A histidine in a loop of the target, a bacterial histidine phosphatase family protein, marked the site studied here. It shared that surface with a tyrosine, several prolines and short helices bearing both aliphatic and charged side chains. The binder was a helical miniprotein of 66 residues, mutated one position at a time, and each variant was compared with the working design, the best obtained up to that point. All structures and outcomes were computed, and none was checked by experiment.

Target sequence: MKRWQYWWLVICPLALLMACQPRTEETKAKQPLVVFLVRHAEKVDASRDPDLSAAGKARAEELASGLRDAKIEHVHSSDYIRTRDTAAPIAARLKLTVELYDPKDLSVLVKKLREAGGRHLVVGHSTSTPVAVKLLGGEPGPPIVESAEFDRLYIVTIDTKGEASTVLVRYGKPFKKVDIE

Starting binder sequence: MSEKEKFEELLEELIKEIAKERGLTPEEVKMKREELMYAGEIFMAQYPGKDAEFIIKKVKEFYEDF

Backbone model:
């Protein structure tokens, strides 16, 4: 009867081997994704490719300060002056290259983010930013007020099970809805 | 036909035009449809009471005006 008490030792080695097995296809979903999404900062005018205004440059610096410890690994921008210049201060602080994406192909961007995992900043536009939030499985809330709303910071987290959650915070000079109505 | 159903028909026509112009694969067409459908939903919420032709114009501007 004493030899039967060692059966649990045989089972224990098998349990250890199962725990040390290569990850299954399900464990590939253990690449959590955190995406920080903002609209470009304030622009000087309504031309096709305007510079940031003084207020917009200040907002870009506030973004860089606010996200400095967010452990962002990649910074993405559409190819416009206002979006690149919103991205530039945080990218420079983190010693990251600004990676360009086509804002007309947001599904392609989102697919790439999901496949890569990790922690990303995406700088976009008043419509494309909520669309990107939605495509990530997040909740974008009401439309961005294009004329005056530059202070949304979306944080979309997709866990290892593929479930998304959204946090919307505000940064820099606040948008006040009364300023427009 | 509801305005949403009319918008969906107009959107499908736009998607076909984009797919031909850019040579999209069927998978890329599916992804583009999802993207532009949601853009349309945003514009419907932003412009309540506007008809499908107004909303598809906003979607075209979103696609073309970057």
């Amino acid at each position: 009867m004493k030899r039967w008490q060692y059966w649990w030792l045989v089972i224990c080695p098998l349990a250890l081997l199962m725990a040390c097995q290569p990850r299954t296809e399900e464990t590939k979903a253990k690449q959590p994704l955190v995406v920080f999404l903002v609209r470009h900062a304030e622009k000087v005018d309504a031309s096709r490719d305007p510079d940031l205004s003084a207020a917009g440059k200040a907002r870009a610096e506030e973004l860089a300060s606010g996200l400095r410890d967010a452990k962002i690994e990649h910074v993405h921008s559409s190819d416009y002056i206002r979006t690149r210049d919103t991205a530039a201060p945080i990218a420079a602080r983190l010693k990251l290259t600004v990676e360009l994406y086509d804002p007309k192909d947001l599904s392609v961007l989102v697919k790439k983010l999901r496949e890569a995992g990790g922690r990303h900043l995406v700088v976009g536009h008043s419509t494309s930013t909520p669309v990107a939030v939605k495509l990530l499985g997040g909740e974008p809330g009401p439309p961005i007020v294009e004329s005056a709303e530059f202070d949304r910071l979306y944080i979309v987290t997709i866990d290892t099970k593929g479930e998304a959650s959204t946090v919307l915070v505000r940064y820099g000079k606040p948008f006040k809805k009364v300023d427009i109505e | 036909m509801s305005e949403k159903e009319k918008f969906e028909e107009l959107l499908e026509e736009l998607i076909k035009e984009i797919a031909k112009e850019r040579g999209l694969t069927p998978e890329e067409v599916k992804m583009k449809r999802e993207e532009l459908m949601y853009a349309g939903e945003i514009f419907m919420a932003q412009y309540p009471g506007k008809d499908a032709e107004f909303i598809i114009k906003k979607v075209k501007e979103f696609y073309e005006d970057f």

At the outset, the binder's second helix ran across the site, from M31 near target S107 to Q46 near target P143. Its first helix contributed R22, while its third helix and tail lay against target T127, S128, K104 and H125.

The first round introduced E35F into the second helix, and the mutation was predicted to weaken binding greatly. Binder E35 had hydrogen-bonded to the backbone of target L106 and S107 while resting against L106 and L135. With phenylalanine, no reliable pose emerged. A carboxylate is well suited to accepting hydrogen bonds from backbone amides, a role the phenyl ring presumably could not fill.

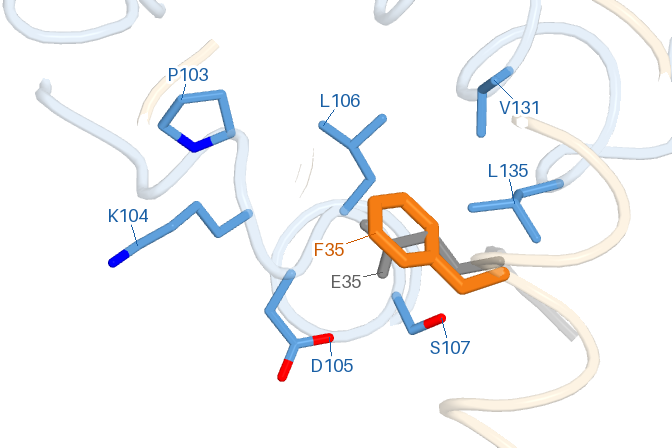
E35F near target L106, S107 and L135, with the old side chain in gray, the new one in orange and target residues in blue. Only one of the repeated predictions is pictured each time, with dashes for its possible hydrogen bonds; a bond that most other predictions lack is treated as absent in the text.

Round two tested E27A, earlier in the same helix, which was predicted to be harmless but no improvement. Neither glutamate nor alanine kept a persistent contact with the target, so there was apparently little to lose, and E27 stayed.

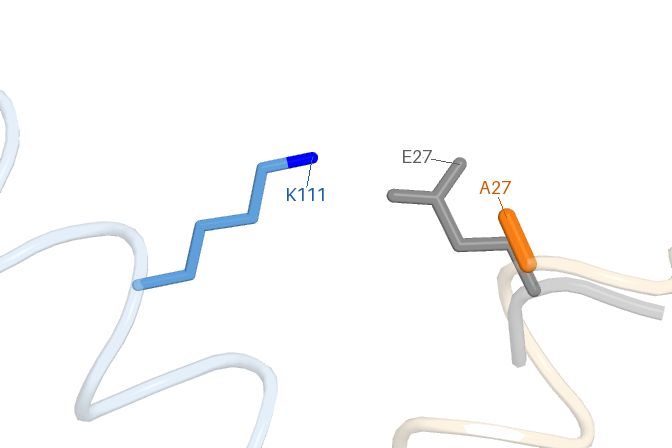
E27A shown with target K111.

In round three, E35Y was strongly disfavored by the calculation. The glutamate's bonds to the backbone of target L106 and S107 again gave way to a complex that could not be modelled with confidence. Although tyrosine offers a polar hydroxyl, its bulky, uncharged ring seemed a poor substitute for the carboxylate.

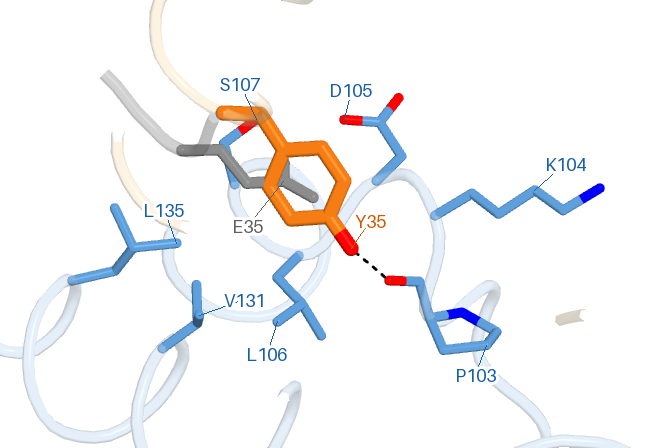
E35Y beside target L106, S107 and L135.

With I42M, in round four, the modelled interaction was essentially unchanged. Isoleucine, further along the second helix, had lain against target P130, V131 and P143. The more flexible methionine touched T127 and P130 instead, and binder E34 gained a contact with target L135. One set of mostly nonpolar contacts appeared to have been traded for a comparable one, and the mutation was not kept.

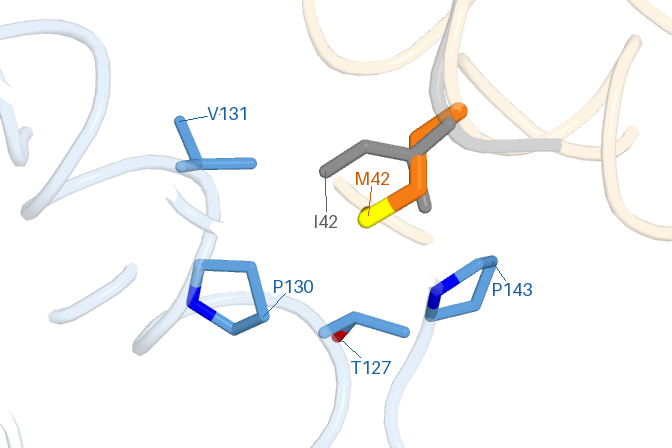
I42M among target T127, P130, V131 and P143.

Round five brought F66V at the binder's C-terminus, and the modelled interaction became much stronger. Valine retained the phenylalanine's contacts with target Y80, P103 and H125, although the hydrogen bond from the binder backbone to Y80 disappeared. The second helix also readjusted: E34 and Y38 met target L135, A45 met P143, and Y38 left V131 and P140. A smaller hydrophobic residue may have let the whole binder settle more comfortably, though the local contacts alone did not explain the gain. F66V entered the working design.

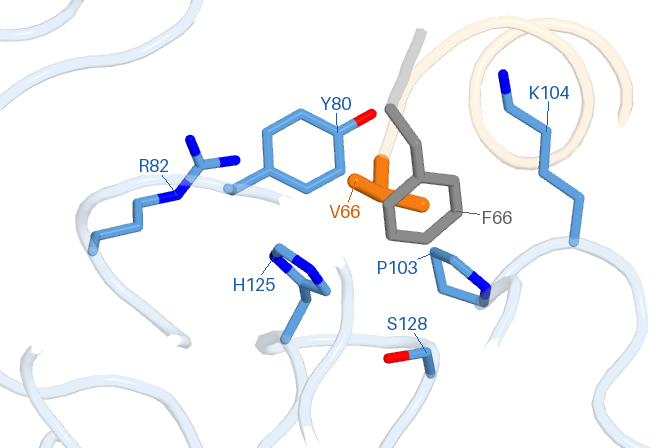
F66V near target Y80, P103 and H125.

On this background, round six returned to E35F, which was predicted to be very harmful. The glutamate now hydrogen-bonded to the side chain of target S107 as well as to the backbone of L106 and S107. Its replacement once more left the pose uncertain, suggesting that the altered tail could not compensate for this polar anchor.

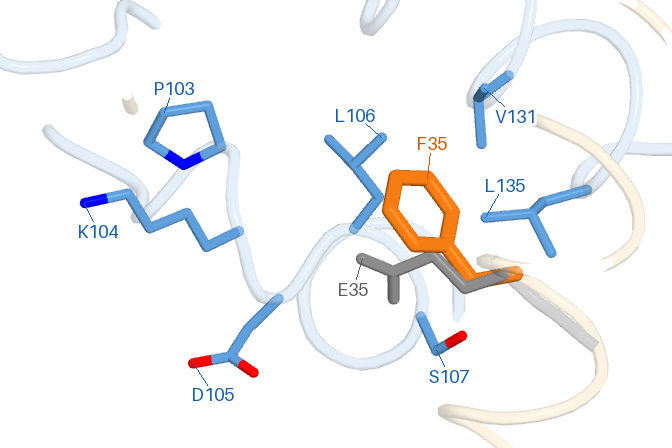
E35F near target L106 and S107, with the variant superimposed on the earlier design's pose.

E41D, the second-helix mutation of round seven, was predicted to weaken binding substantially. Binder E41 had formed a salt bridge with target K134, whereas aspartate made no lasting contact. The charge was conserved, so the side chain, shorter by a methylene group, had probably lost the necessary reach.

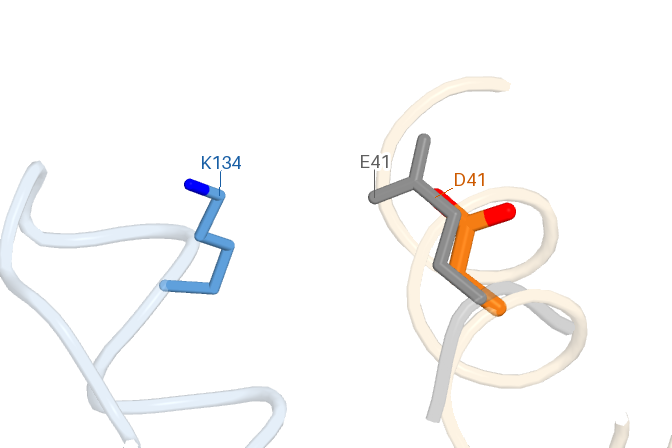
E41D shown with target K134.

The calculation heavily disfavored F43L in round eight. The ring of binder F43, also in the second helix, had rested on target T127, which leucine only grazed. Hydrophobic character alone was insufficient, and the broad aromatic face was likely needed to span the gap to the threonine.

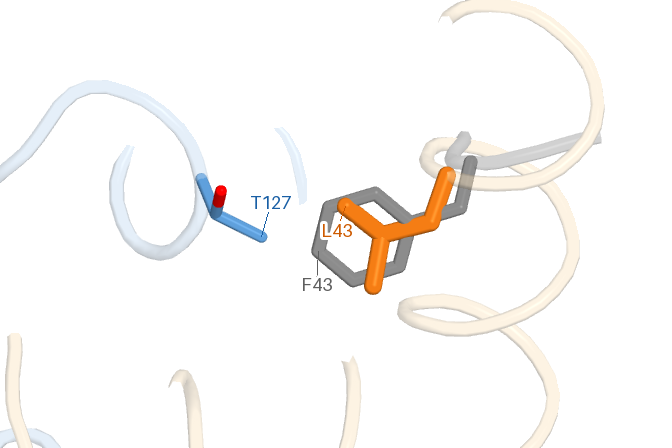
F43L next to target T127.

Round nine placed E64L at the end of the third helix, and the modelled interaction became far weaker. The backbone of binder E64 had hydrogen-bonded to target K104, but leucine made only marginal contact there. Binder Y38 also moved from target L135 back to V131 and P140, and A45 lost P143. Since the missing bond had involved the main chain, the effect was probably indirect, perhaps through repositioning of the helix end or removal of a negative charge near the lysine.

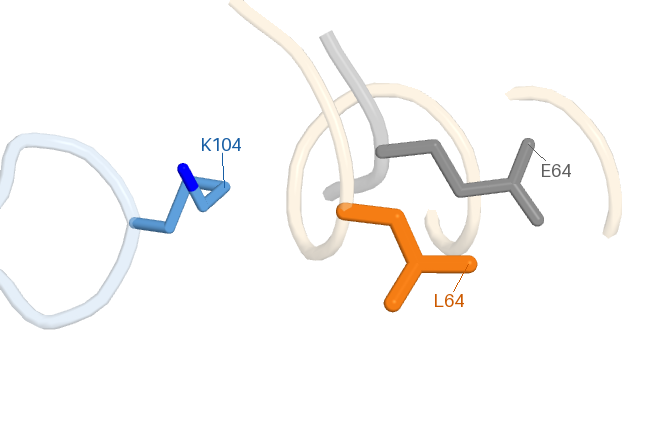
E64L beside target K104.

In round ten, E35D was predicted to be highly harmful. Where glutamate had bonded to target L106 and S107, aspartate yielded no dependable pose. The aromatic substitutions had changed both bulk and charge, but this one preserved the carboxylate, implying that its distance from the helix mattered too.

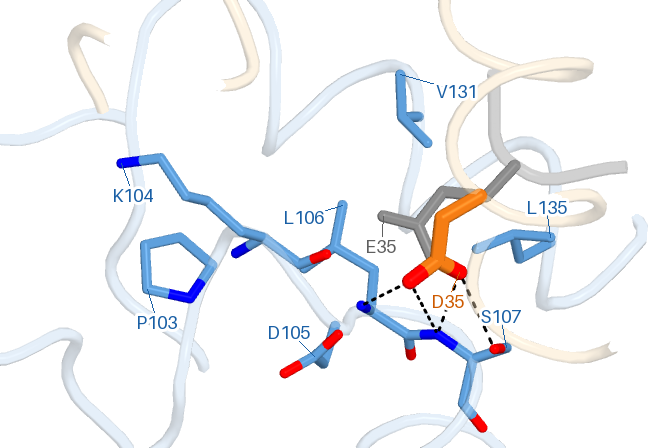
E35D near target L106, S107 and L135.

M31V followed in round eleven and was predicted to reduce binding sharply. Methionine, a helical turn before E35, had lain against target S107 and hydrogen-bonded to it through the binder backbone. Valine scarcely reached that serine. Binder E35 also lost its contact with target L106 and its bond to the S107 backbone, ending up near the like-charged D105, while F62 gained a contact with target V131. The short, branched side chain seemed to have unsettled the neighboring anchor.

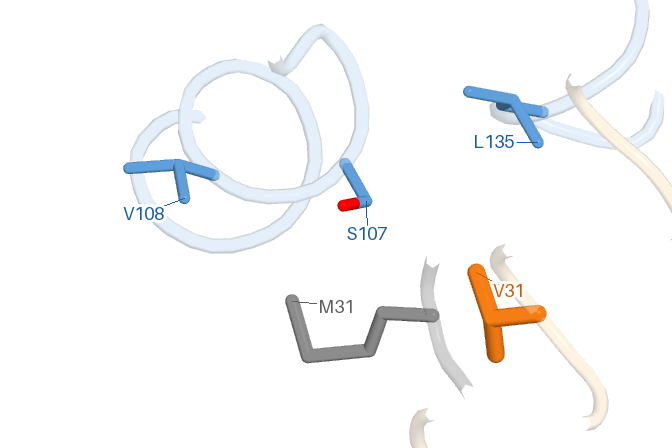
M31V with target S107, V108 and L135.

Round twelve made the third-helix mutation F62I, which the calculation disfavored by a wide margin. Phenylalanine had covered target T127 and S128, while isoleucine kept only T127, and the pose shifted. Binder I42 lost target P130 and V131, A45 lost P143, and E35 approached the negatively charged D105. These distant changes suggested that the ring helped to set the orientation of the entire binder.

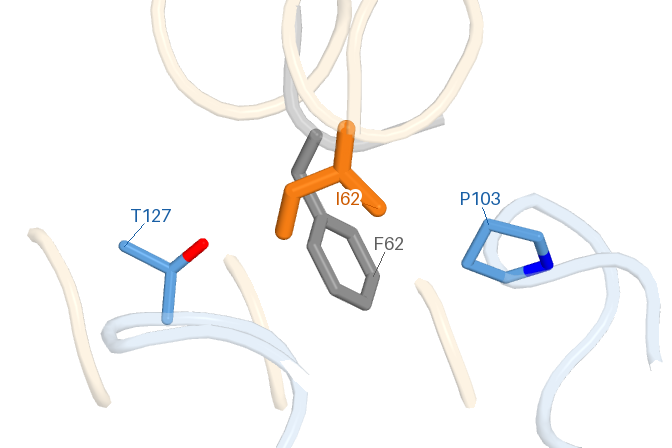
F62I near target P103 and T127, with the old binder superimposed on the new pose.

I42Y, in round thirteen, was predicted to strengthen binding. Isoleucine had touched target P130 and V131. Tyrosine lay against T127, P130 and P143 and hydrogen-bonded to the backbone of S126 and I144, while binder M31 gained a contact with target V108. Aromatic rings pack well against prolines, and the hydroxyl could satisfy main-chain groups beyond them. That combination, available to neither isoleucine nor methionine, plausibly explained the improvement. I42Y joined F66V in the working design.

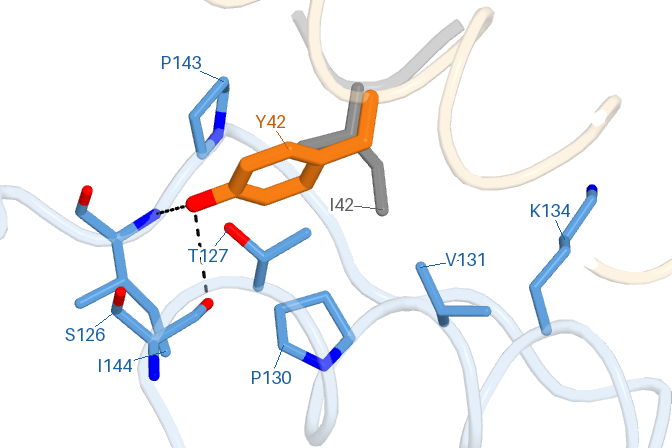
I42Y among target S126, T127, P130, P143 and I144.

When round fourteen repeated E35D, the mutation was again predicted to weaken binding severely. Glutamate had maintained its bonds to target L106 and S107 and also touched L135, whereas the aspartate variant could not be placed reliably. The new bonds from binder Y42 apparently did not relieve the dependence on E35.

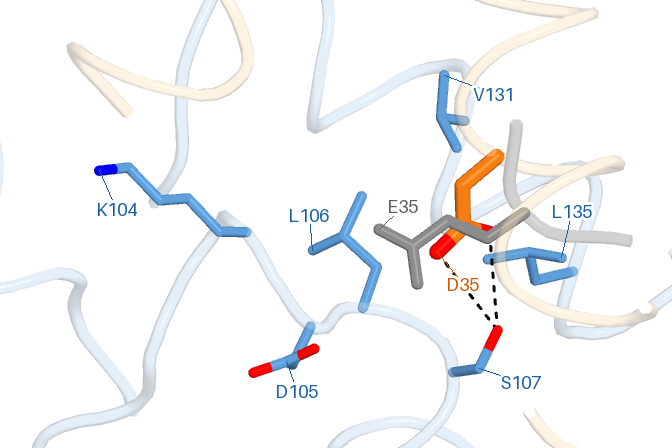
E35D beside target L106, S107 and L135.

Round fifteen revisited F43L, and the modelled interaction weakened markedly. Leucine again all but lost the phenylalanine's contact with target T127, and binder M31 parted from target V108. Although Y42 now also lay against T127, it did not seem able to stand in for its neighbor.

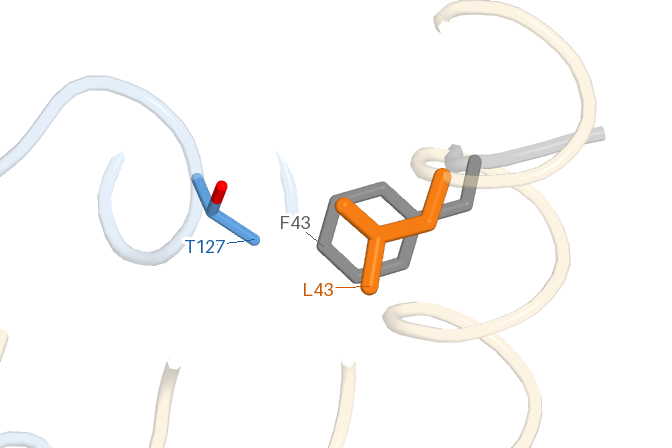
F43L shown with target T127.

In round sixteen, the first-helix mutation R22N left predicted binding about where it had been. Arginine had formed a salt bridge with target D105, and asparagine held no stable contact. The bridge may have been dispensable because binder K32 also paired with D105. With no gain from the change, R22 was retained.

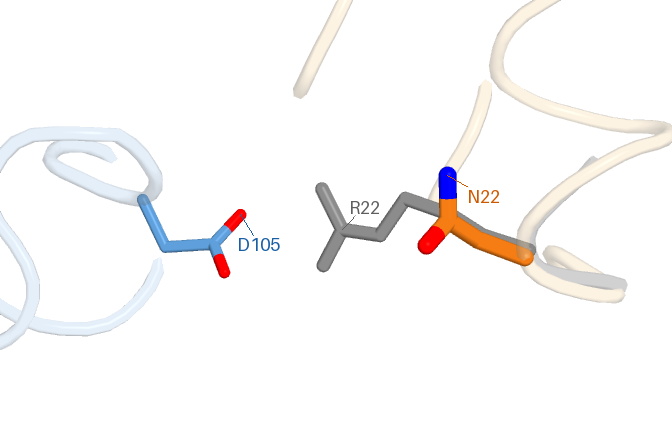
R22N near target D105.

The best design overall therefore carried F66V/I42Y. It was predicted to bind much more strongly than the starting design, and its interface was modelled with confidence. Among its other contacts, binder E27 paired with target K111, and D65 formed a salt bridge with target R48 and a hydrogen bond with Y80.

Final binder sequence: MSEKEKFEELLEELIKEIAKERGLTPEEVKMKREELMYAGEYFMAQYPGKDAEFIIKKVKEFYEDV

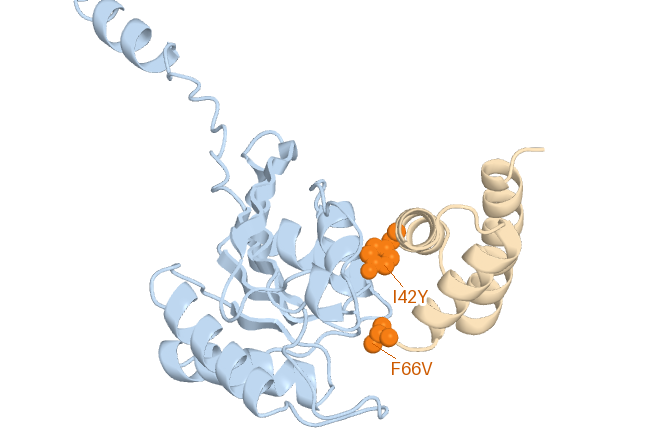
The final complex, with the target in pale blue, the binder in pale orange and the side chains that differ from the start as orange spheres.

Taken together, the predictions favored a glutamate at binder position 35, long enough to reach the backbone of target L106 and S107, supported by methionine at 31. They favored a tyrosine at 42, which combined packing on target P130 and P143 with backbone hydrogen bonds, and phenylalanines at 43 and 62 against target T127. At 66, the compact valine suited target Y80, P103 and H125 better than phenylalanine did. Glutamates were preferred at 41 and 64, near target K134 and K104, whereas 22 and 27 tolerated the substitutions tried. The changes to avoid, according to the calculation, were aromatic residues at 35, shortened acids at 35 or 41, valine at 31, leucine at 64, and smaller aliphatic replacements for the rings at 43 and 62.